# Designing a minibinder against ribosomal protein uL24

The target is large ribosomal subunit protein uL24 from Fervidicoccus.

Target sequence: MSMTKSIHPKKQRKFLFQMPLHLRKKLVVAPLSRELREKYRVRNMSVKEGDTVKVVRGDNVGKEGKVVKVNRKRGWIFIEGLTREKASGTPAFIPIHASKVVITKLDLKDKERKAIIERKTGKAVEEEEKKEGDKQ

Starting binder: PSEFEYLVMKFIRHMARRNGVSEEDAEVLINLYRRLFERYGEPEEMYRAGRRGEKFEISERAERLLERFDRWYEEEGEEVIDEVLQ

Predicted starting complex, target first:
């Protein structure tokens, strides 16, 4: 162990005190559909590439598709197949703000995301591992 | 630990790996952040505590790591956040 002489930083250290808020503000969060909320017991999740979302507000309401990119600076989600044609004739994704979507299917390849859900539900996700042994 | 707390740990490990910091040193910072969460609870309160200049005891080892992480955070923090949240 060492006797610390830095018991009070002389100036705000951005990493120590500010990084958590910075990270929190960069989370692009959307509510889960009712079905998913009941299944996973989680109301909201950070949106990831590979998730399926449905637009529930705005000009593109009703559109549903896989998230192909997230712009964390703007809070935008880009959905597969939801594009408009530029003047050059090339398609461009229509940006959809995360506040206007709900998540209808989670991409569970991220093991930390899986662990969060497993902690909440008490069982493994994506698998049917418990059906045969669960008579109670 | 909450989803957010795991993301903070993931950020620390990712930045450590990116810059050649050992897992053991990364764990020093992770334990420091567990204490920060225990004391302040929410990121907004952590931010306000920093602005107030509140004392928070840190080891000499953690202080040296924080000096390096401060520079990397300033230079590449946005990129690391994007990689972690992807």
């Amino acid at each position: 162990m060492s006797m610390t002489k830095s018991i009070h930083p002389k100036k705000q250290r951005k990493f120590l005190f500010q990084m958590p808020l910075h990270l929190r503000k960069k989370l692009v969060v959307a509510p889960l559909s009712r079905e998913l909320r009941e299944k996973y017991r989680v109301r909201n999740m950070s949106v990831k590439e590979g998730d399926t979302v449905k637009v529930v507000r705005g000009d593109n309401v009703g559109k549903e598709g896989k998230v192909v990119k997230v712009n964390r600076k703007r809070g935008w989600i880009f959905i597969e197949g939801l594009t408009r044609e530029k003047a050059s004739g090339t398609p461009a994704f229509i940006p959809i703000h995360a506040s206007k979507v709900v998540i209808t299917k989670l991409d569970l390849k991220d093991k930390e995301r899986k662990a969060i859900i497993e902690r909440k539900t008490g069982k493994a996700v994506e698998e049917e591992e418990k059906k045969e042994g669960d008579k109670q | 630990p909450s989803e957010f707390e795991y993301l903070v740990m993931k950020f620390i490990r990712h930045m450590a790996r990116r810059n050649g910091v050992s897992e053991e040193d990364a764990e020093v910072l992770i334990n420091l952040y567990r204490r920060l969460f225990e004391r302040y609870g929410e990121p907004e309160e952590m931010y306000r505590a920093g602005r107030r200049g509140e004392k928070f005891e840190i080891s000499e080892r953690a202080e040296r790591l924080l000096e390096r992480f401060d520079r990397w955070y300033e230079e590449e923090g946005e990129e690391v956040i994007d990689e972690v949240l992807q």

Every structure and effect described here is predicted by a model, and no binding has been measured.

## Around the target's Phe15

The first mutant combines F11P in helix 1, A49I in helix 3 and I58L in the binder's strand. Phe11 packs against target Phe15 and Met19, Ala49 grazes target Phe17, and the Ile58 backbone hydrogen-bonds to target Thr4. Predicted binding is greatly reduced, and the starting design remains the incumbent, the best so far. No reliable complex emerges. Proline may disrupt helix 1, although the other substitutions could contribute.

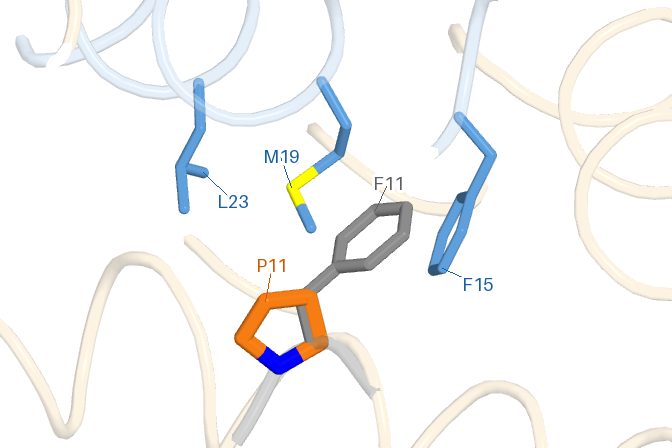
F11P overlaid on the starting pose near target Phe15, Met19 and Leu23, with the old side chain gray, the new one orange and target residues blue. Dashes in these pictures mark polar contacts in a single prediction; the text follows the consensus of the predictions, so the two can differ.

Next come K10R in helix 1 and I81M in helix 5. Lys10 forms salt bridges with target Asp110 and Glu112, while Ile81 rests on target His22, Leu23 and Lys26. This mutant is expected to be a stronger binder and becomes the incumbent. Arginine keeps both bridges, and methionine additionally reaches target Met19. Its longer, flexible chain may fit this surface better, but the two effects cannot be separated.

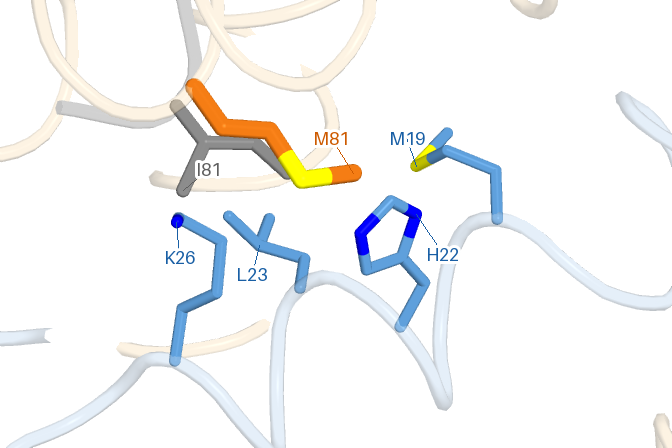
I81M beside target Met19, His22, Leu23 and Lys26.

F69A removes a helix 4 ring that touches target Phe15, and D82V removes a helix 5 salt bridge to target Lys26. The pair scores below the incumbent. Alanine still touches that phenylalanine, while valine finds no lasting partner. Less buried surface and a missing charge pair are both plausible costs.

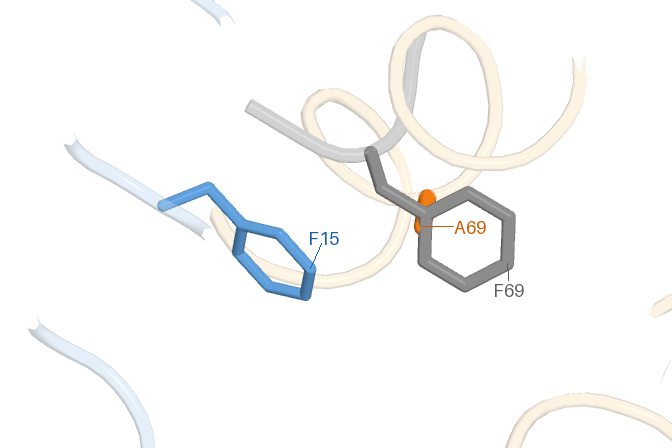
F69A beside target Phe15.

F11W and F69Y enlarge two rings contacting target Phe15, alongside R61K at a helix 4 position without stable contacts. The mutant ranks lower. Binder Trp11 adds target Leu23 and Tyr69 keeps its partner, but binder Tyr33 loses a hydrogen bond to the target Phe15 backbone. The contacts offer no clear explanation.

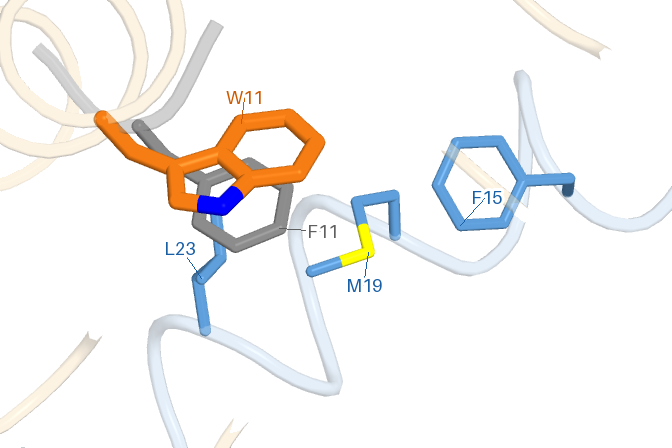
F11W with target Phe15, Met19 and Leu23.

L66I and D70H both alter helix 4. Leu66 lies against target Arg13 and Leu16, while Asp70 pairs with that arginine and hydrogen-bonds to the backbone of target Lys14 and Phe15. Predicted binding is reduced. The binder shifts, with its Ile66 on target Phe15 and Leu16 and its His70 hydrogen-bonded to target Gln12. Aspartate accepts backbone hydrogen bonds while complementing a positive charge, a combination histidine probably cannot replace.

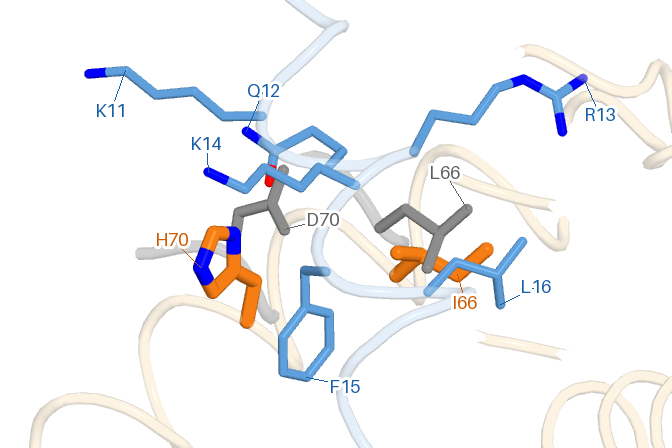
D70H and L66I along target Lys11 to Leu16.

## Helix 3 and the surrounding helices

P1V changes the N-terminal residue, whose backbone bonds to target Arg119, and P43W changes a helix 3 proline nestled against target Pro20, Leu21 and Arg24. Predicted binding is essentially unchanged, so the incumbent stays. Valine only brushes its partner, and tryptophan trades target Arg24 for Phe17. The new packing may offset losses that include the salt bridge from binder Glu42 to target Arg24.

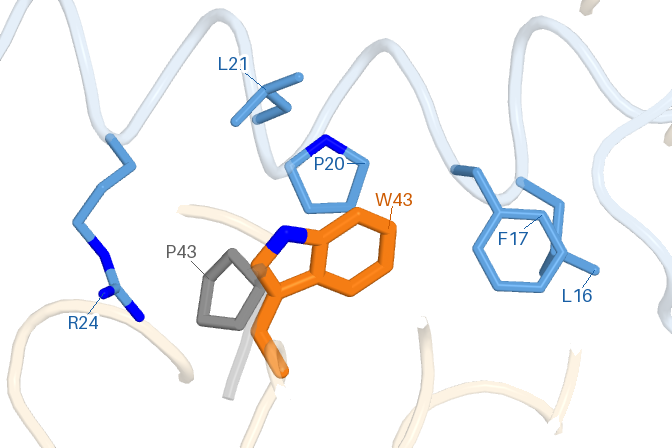
P43W among target Leu16, Phe17, Pro20, Leu21 and Arg24.

E44L replaces a helix 3 glutamate touching target Leu21, while D70I replaces the aspartate paired with target Arg13. The model expects a weaker binder. Binder Leu44 scarcely reaches the target, and Ile70 lies against target Lys11, Gln12 and Phe15. Nonpolar contact seems a poor exchange for the aspartate's polar bonds.

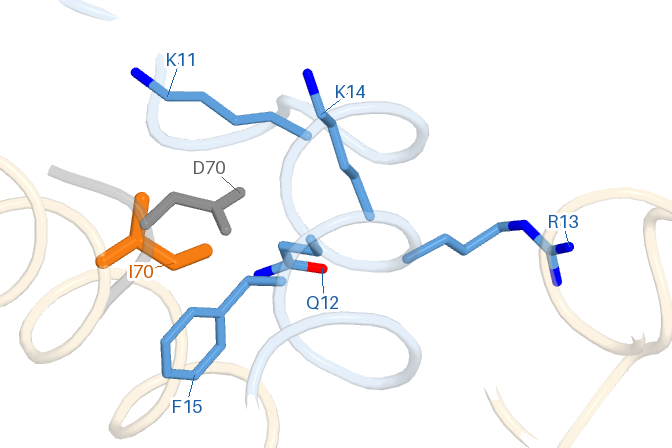
D70I along target Lys11 to Phe15.

Y40F alters a helix 2 ring at the fringe of target Phe17. With it come F69W, at the target Phe15 contact, and D70P, at the aspartate that binds the backbone there. This combination ranks lower. All three new residues pack against those target rings, but the pose moves and binder Phe11 loses its original partners. Proline sacrifices the aspartate's bonds and may also distort helix 4.

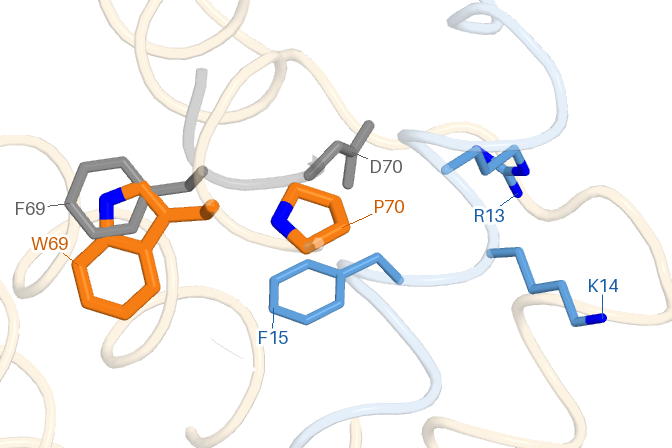
D70P and F69W near target Arg13, Lys14 and Phe15.

Y47F trims a helix 3 tyrosine lying on target Gln18 and Leu21, and M81Q changes the methionine spanning target Met19 to Lys26. The mutant scores below the incumbent. Phenylalanine keeps both contacts, whereas glutamine loses target Met19 and His22, suggesting that binder position 81 needs a nonpolar chain.

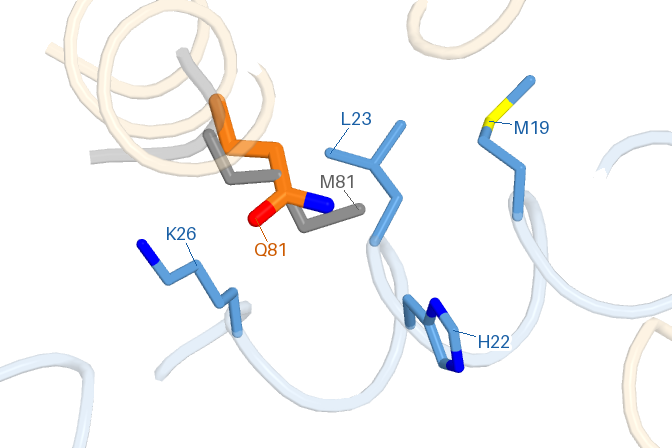
M81Q with target Met19, His22, Leu23 and Lys26.

The next mutant carries E3L, Y47R and K55R. Glu3, in helix 1, hydrogen-bonds to target Ser46 and touches Met45 and Ile116. Tyr47 covers target Gln18 and Leu21, and Lys55, in a loop, meets target His8. Predicted binding is reduced. Leucine loses the hydrogen bond, binder Arg47 lies on target Phe17 and Leu21, and Arg55 moves to target Ser6. The lost bond may matter, as may extra positive charge near a basic target segment.

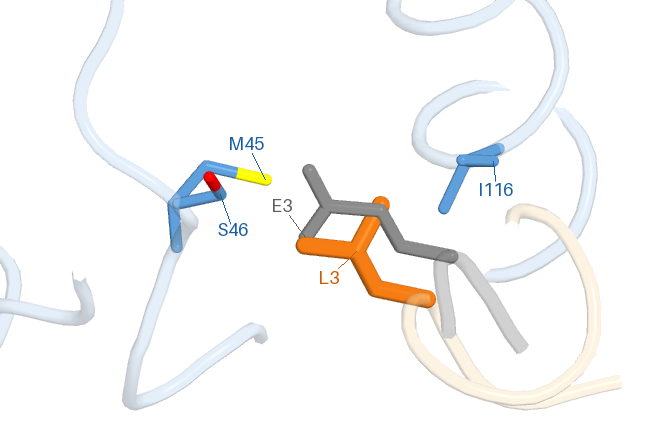
E3L beside target Met45, Ser46 and Ile116.

## The strand and the helical face

E57N and S59N change strand residues, the first touching target Ser6 and the second skimming target Lys5 and Ile7. L66A shortens the leucine on target Arg13 and Leu16. The mutant ranks level with the incumbent and is not kept. Neither asparagine holds a contact, and alanine only grazes target Phe15, so the original side chains appear dispensable in this pose.

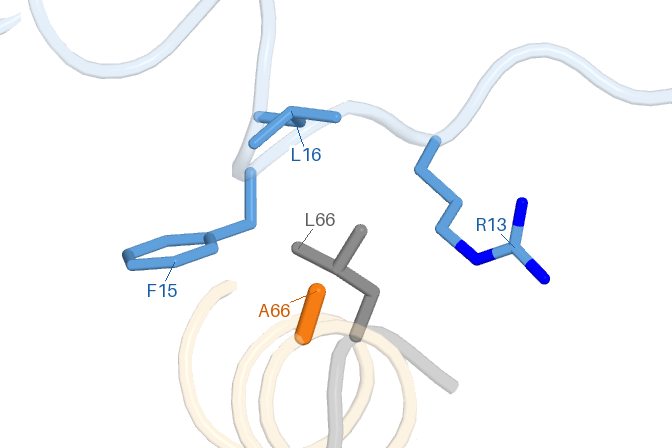
L66A near target Arg13, Phe15 and Leu16.

E3P, Y6W and L7N all fall in helix 1, where Glu3 bonds to target Ser46, Tyr6 touches target Ile116 and Leu7 touches target Leu27. A much weaker binder is predicted. The pose shifts, proline and tryptophan lose hold of the target, and asparagine makes only glancing contact. Binder Arg10 also loses both salt bridges, suggesting that the start of this helix positions the rest.

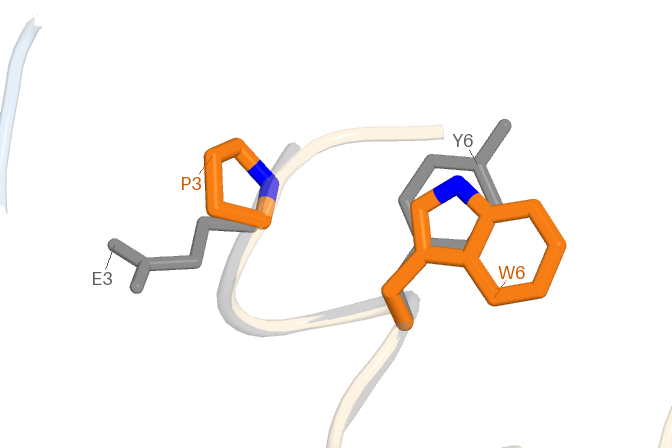
E3P and Y6W, with the incumbent overlaid on the mutant's pose and no target residues drawn.

F11V shrinks the ring on target Phe15 and Met19, and L29Q changes a helix 2 leucine just reaching target Phe15. E78D shortens a helix 5 glutamate bonded to target His22 and Lys26. Predicted binding is about the same, and the incumbent stands. Valine packs on target Met19 and Leu23, glutamine has no stable contact, and aspartate preserves both polar bonds. Binder Met15 and Leu66 now touch target Phe15, perhaps compensating for the missing ring.

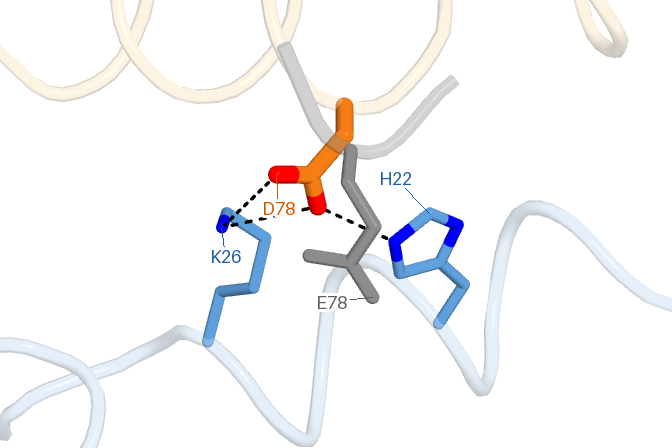
E78D beside target His22 and Lys26.

R39K changes a helix 2 residue with no persistent contact. In helix 3, Y47E removes the ring on target Gln18 and Leu21, and G50A replaces a glycine whose backbone bonds to target Gln12. The mutant scores above the incumbent, and all three substitutions are carried forward. Lysine stays free, glutamate skims target Phe17 and Leu21, and alanine packs against target Ile7 and Phe17. The added methyl may both fill space and stabilize the helix, though its contribution is not isolated.

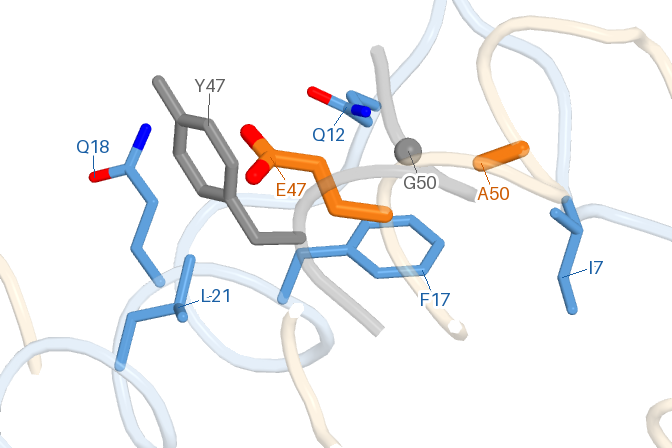
G50A and Y47E among target Ile7, Gln12, Phe17, Gln18 and Leu21.

F11W returns, now with L36K in helix 2 and Y73W in helix 4. Phe11 touches target Phe15 and Met19, and Leu36 hardly reaches target Leu16. Tyr73 lies across target Lys14, Phe15, Gln18 and Met19 and bonds to target His22. Predicted binding is improved, making this the incumbent. Binder Trp11 keeps both partners, while Lys36 packs on target Leu16 and hydrogen-bonds to Gln12. Binder Trp73 covers target Phe15, Gln18, Met19 and His22, with a hydrogen bond to the glutamine. Both Lys36 and Trp73 combine nonpolar surface with a donor, which may suit this mixed patch. F11W also appeared in a lower-ranked mutant, so its own value is uncertain.

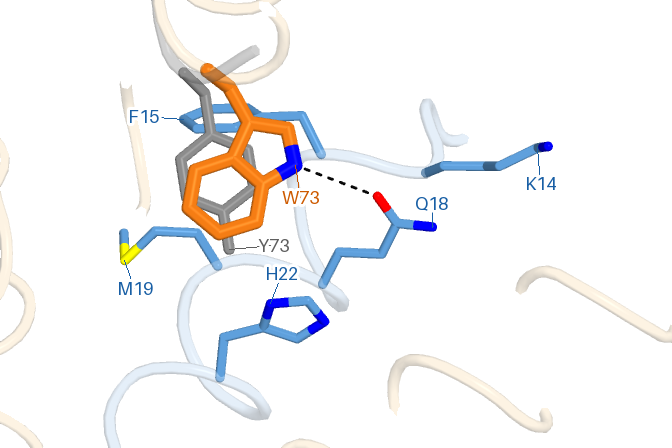
Y73W with target Lys14, Phe15, Gln18, Met19 and His22.

## The edges of the interface

P43Y replaces the proline against target Pro20, Leu21 and Arg24. E54R changes a loop residue whose backbone bonds to target Gln12, and E57F changes a strand residue now lying along target Ile7 to Pro9. The mutant ranks far lower. Tyrosine has no lasting contact, arginine grazes target His8, and phenylalanine moves to target Lys5. Since tryptophan was tolerated earlier at binder position 43, losing two acids beside the target's basic N-terminus may be the larger problem.

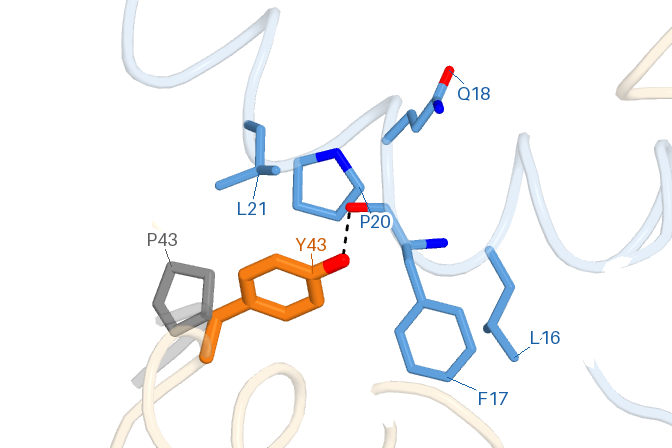
P43Y near target Leu16, Phe17, Gln18, Pro20 and Leu21, with the incumbent overlaid on the mutant's pose.

E47F and A49G alter helix 3, where Glu47 now packs on target Phe17 and Leu21 and Ala49 brushes target Gln12. E78M removes a hydrogen bond to target His22. This mutant is expected to bind more weakly. Phenylalanine gains no partners, glycine loses contact, and methionine merely rests on target His22 and Lys26. The lost bond, lost negative charge or a more flexible helix could be responsible.

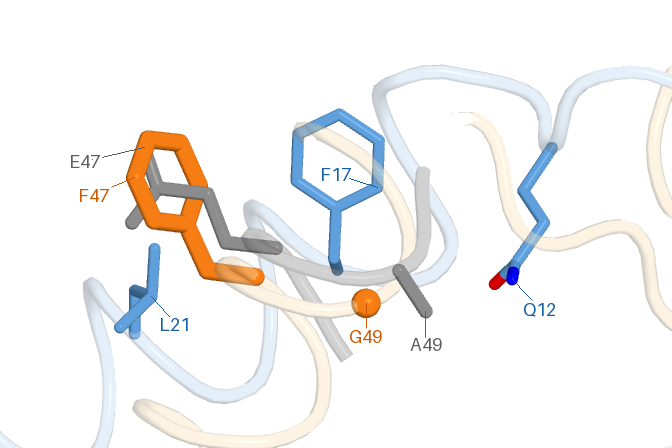
E47F and A49G near target Gln12, Phe17 and Leu21.

E3D shortens the glutamate bonded to target Ser46, and I58V trims a strand residue that now pairs with the target His8 backbone and packs on Lys10. L85M changes a helix 5 leucine touching target Leu23, Lys26, Leu27 and Arg72. Predicted binding is sharply reduced. The model finds no dependable pose, leaving no contacts to explain why. These chemically conservative changes may disturb sites that need an exact length or shape.

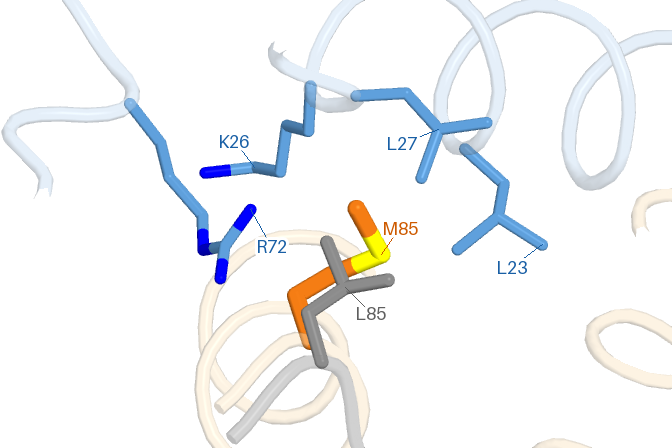
L85M overlaid on the incumbent's pose, with target Leu23, Lys26, Leu27 and Arg72.

Y6H, D70W and E78D change residues that respectively pack on target Ile116, pair with target Arg13 and bond to target His22. The mutant scores far below the incumbent. Again no trustworthy complex is predicted. E78D was tolerated in an earlier background, so suspicion falls mainly on the other two, particularly a bulky ring replacing binder Asp70.

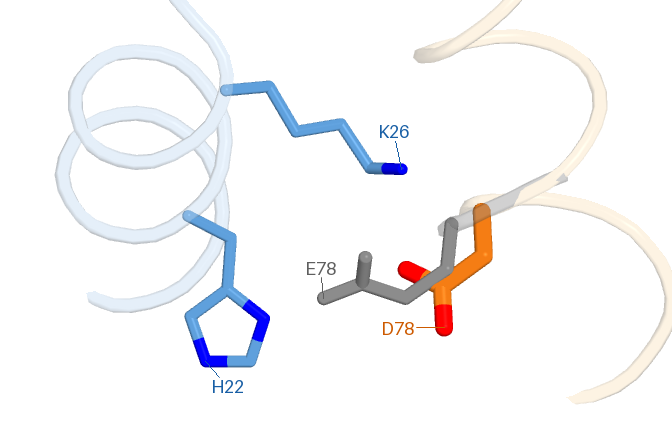
E78D overlaid on the incumbent's pose, with target His22 and Lys26.

## What the target asks of a binder

The best design carries K10R, F11W, L36K, R39K, Y47E, G50A, Y73W and I81M. It ranks far above the start, with a confidently predicted interface.

Final binder: PSEFEYLVMRWIRHMARRNGVSEEDAEVLINLYRRKFEKYGEPEEMERAARRGEKFEISERAERLLERFDRWWEEEGEEVMDEVLQ

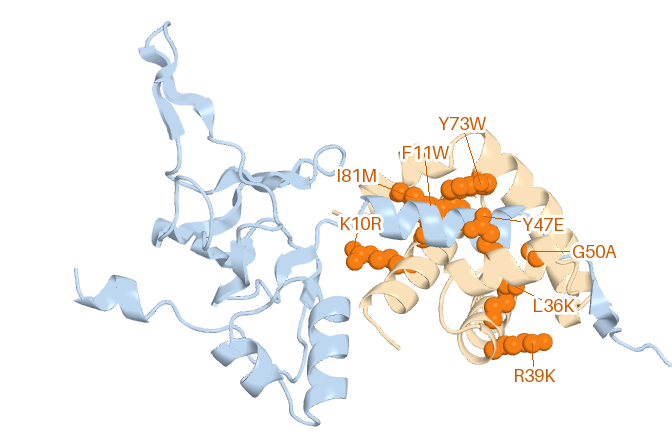
The final complex, with the target pale blue, the binder pale orange and substituted side chains shown as orange spheres.

The predictions favor broad nonpolar coverage of the target from Phe15 to Leu27. Binder Phe4, Trp11, Tyr33, Phe69, Trp73, Met81 and Leu85 supply much of it, with a small Ala50 against target Phe17. Binder Phe56 and Ile58 add backbone pairing with target Lys10 and His8.

Around this core, the model favors matched polar groups: binder Glu3 for target Ser46, Arg10 for target Asp110 and Glu112, and Lys36 for target Gln12. It also favors binder Asp70 opposite target Arg13, and acids at binder positions 78 and 82 opposite target His22 and Lys26.

Every mutant replacing binder Glu3, Ile58, Phe69 or Asp70 ranks lower, though always with other substitutions present. The predictions therefore favor keeping these residues, and avoiding new prolines within helices, a polar residue at binder position 81, and the exchange of bonded acids for nonpolar bulk.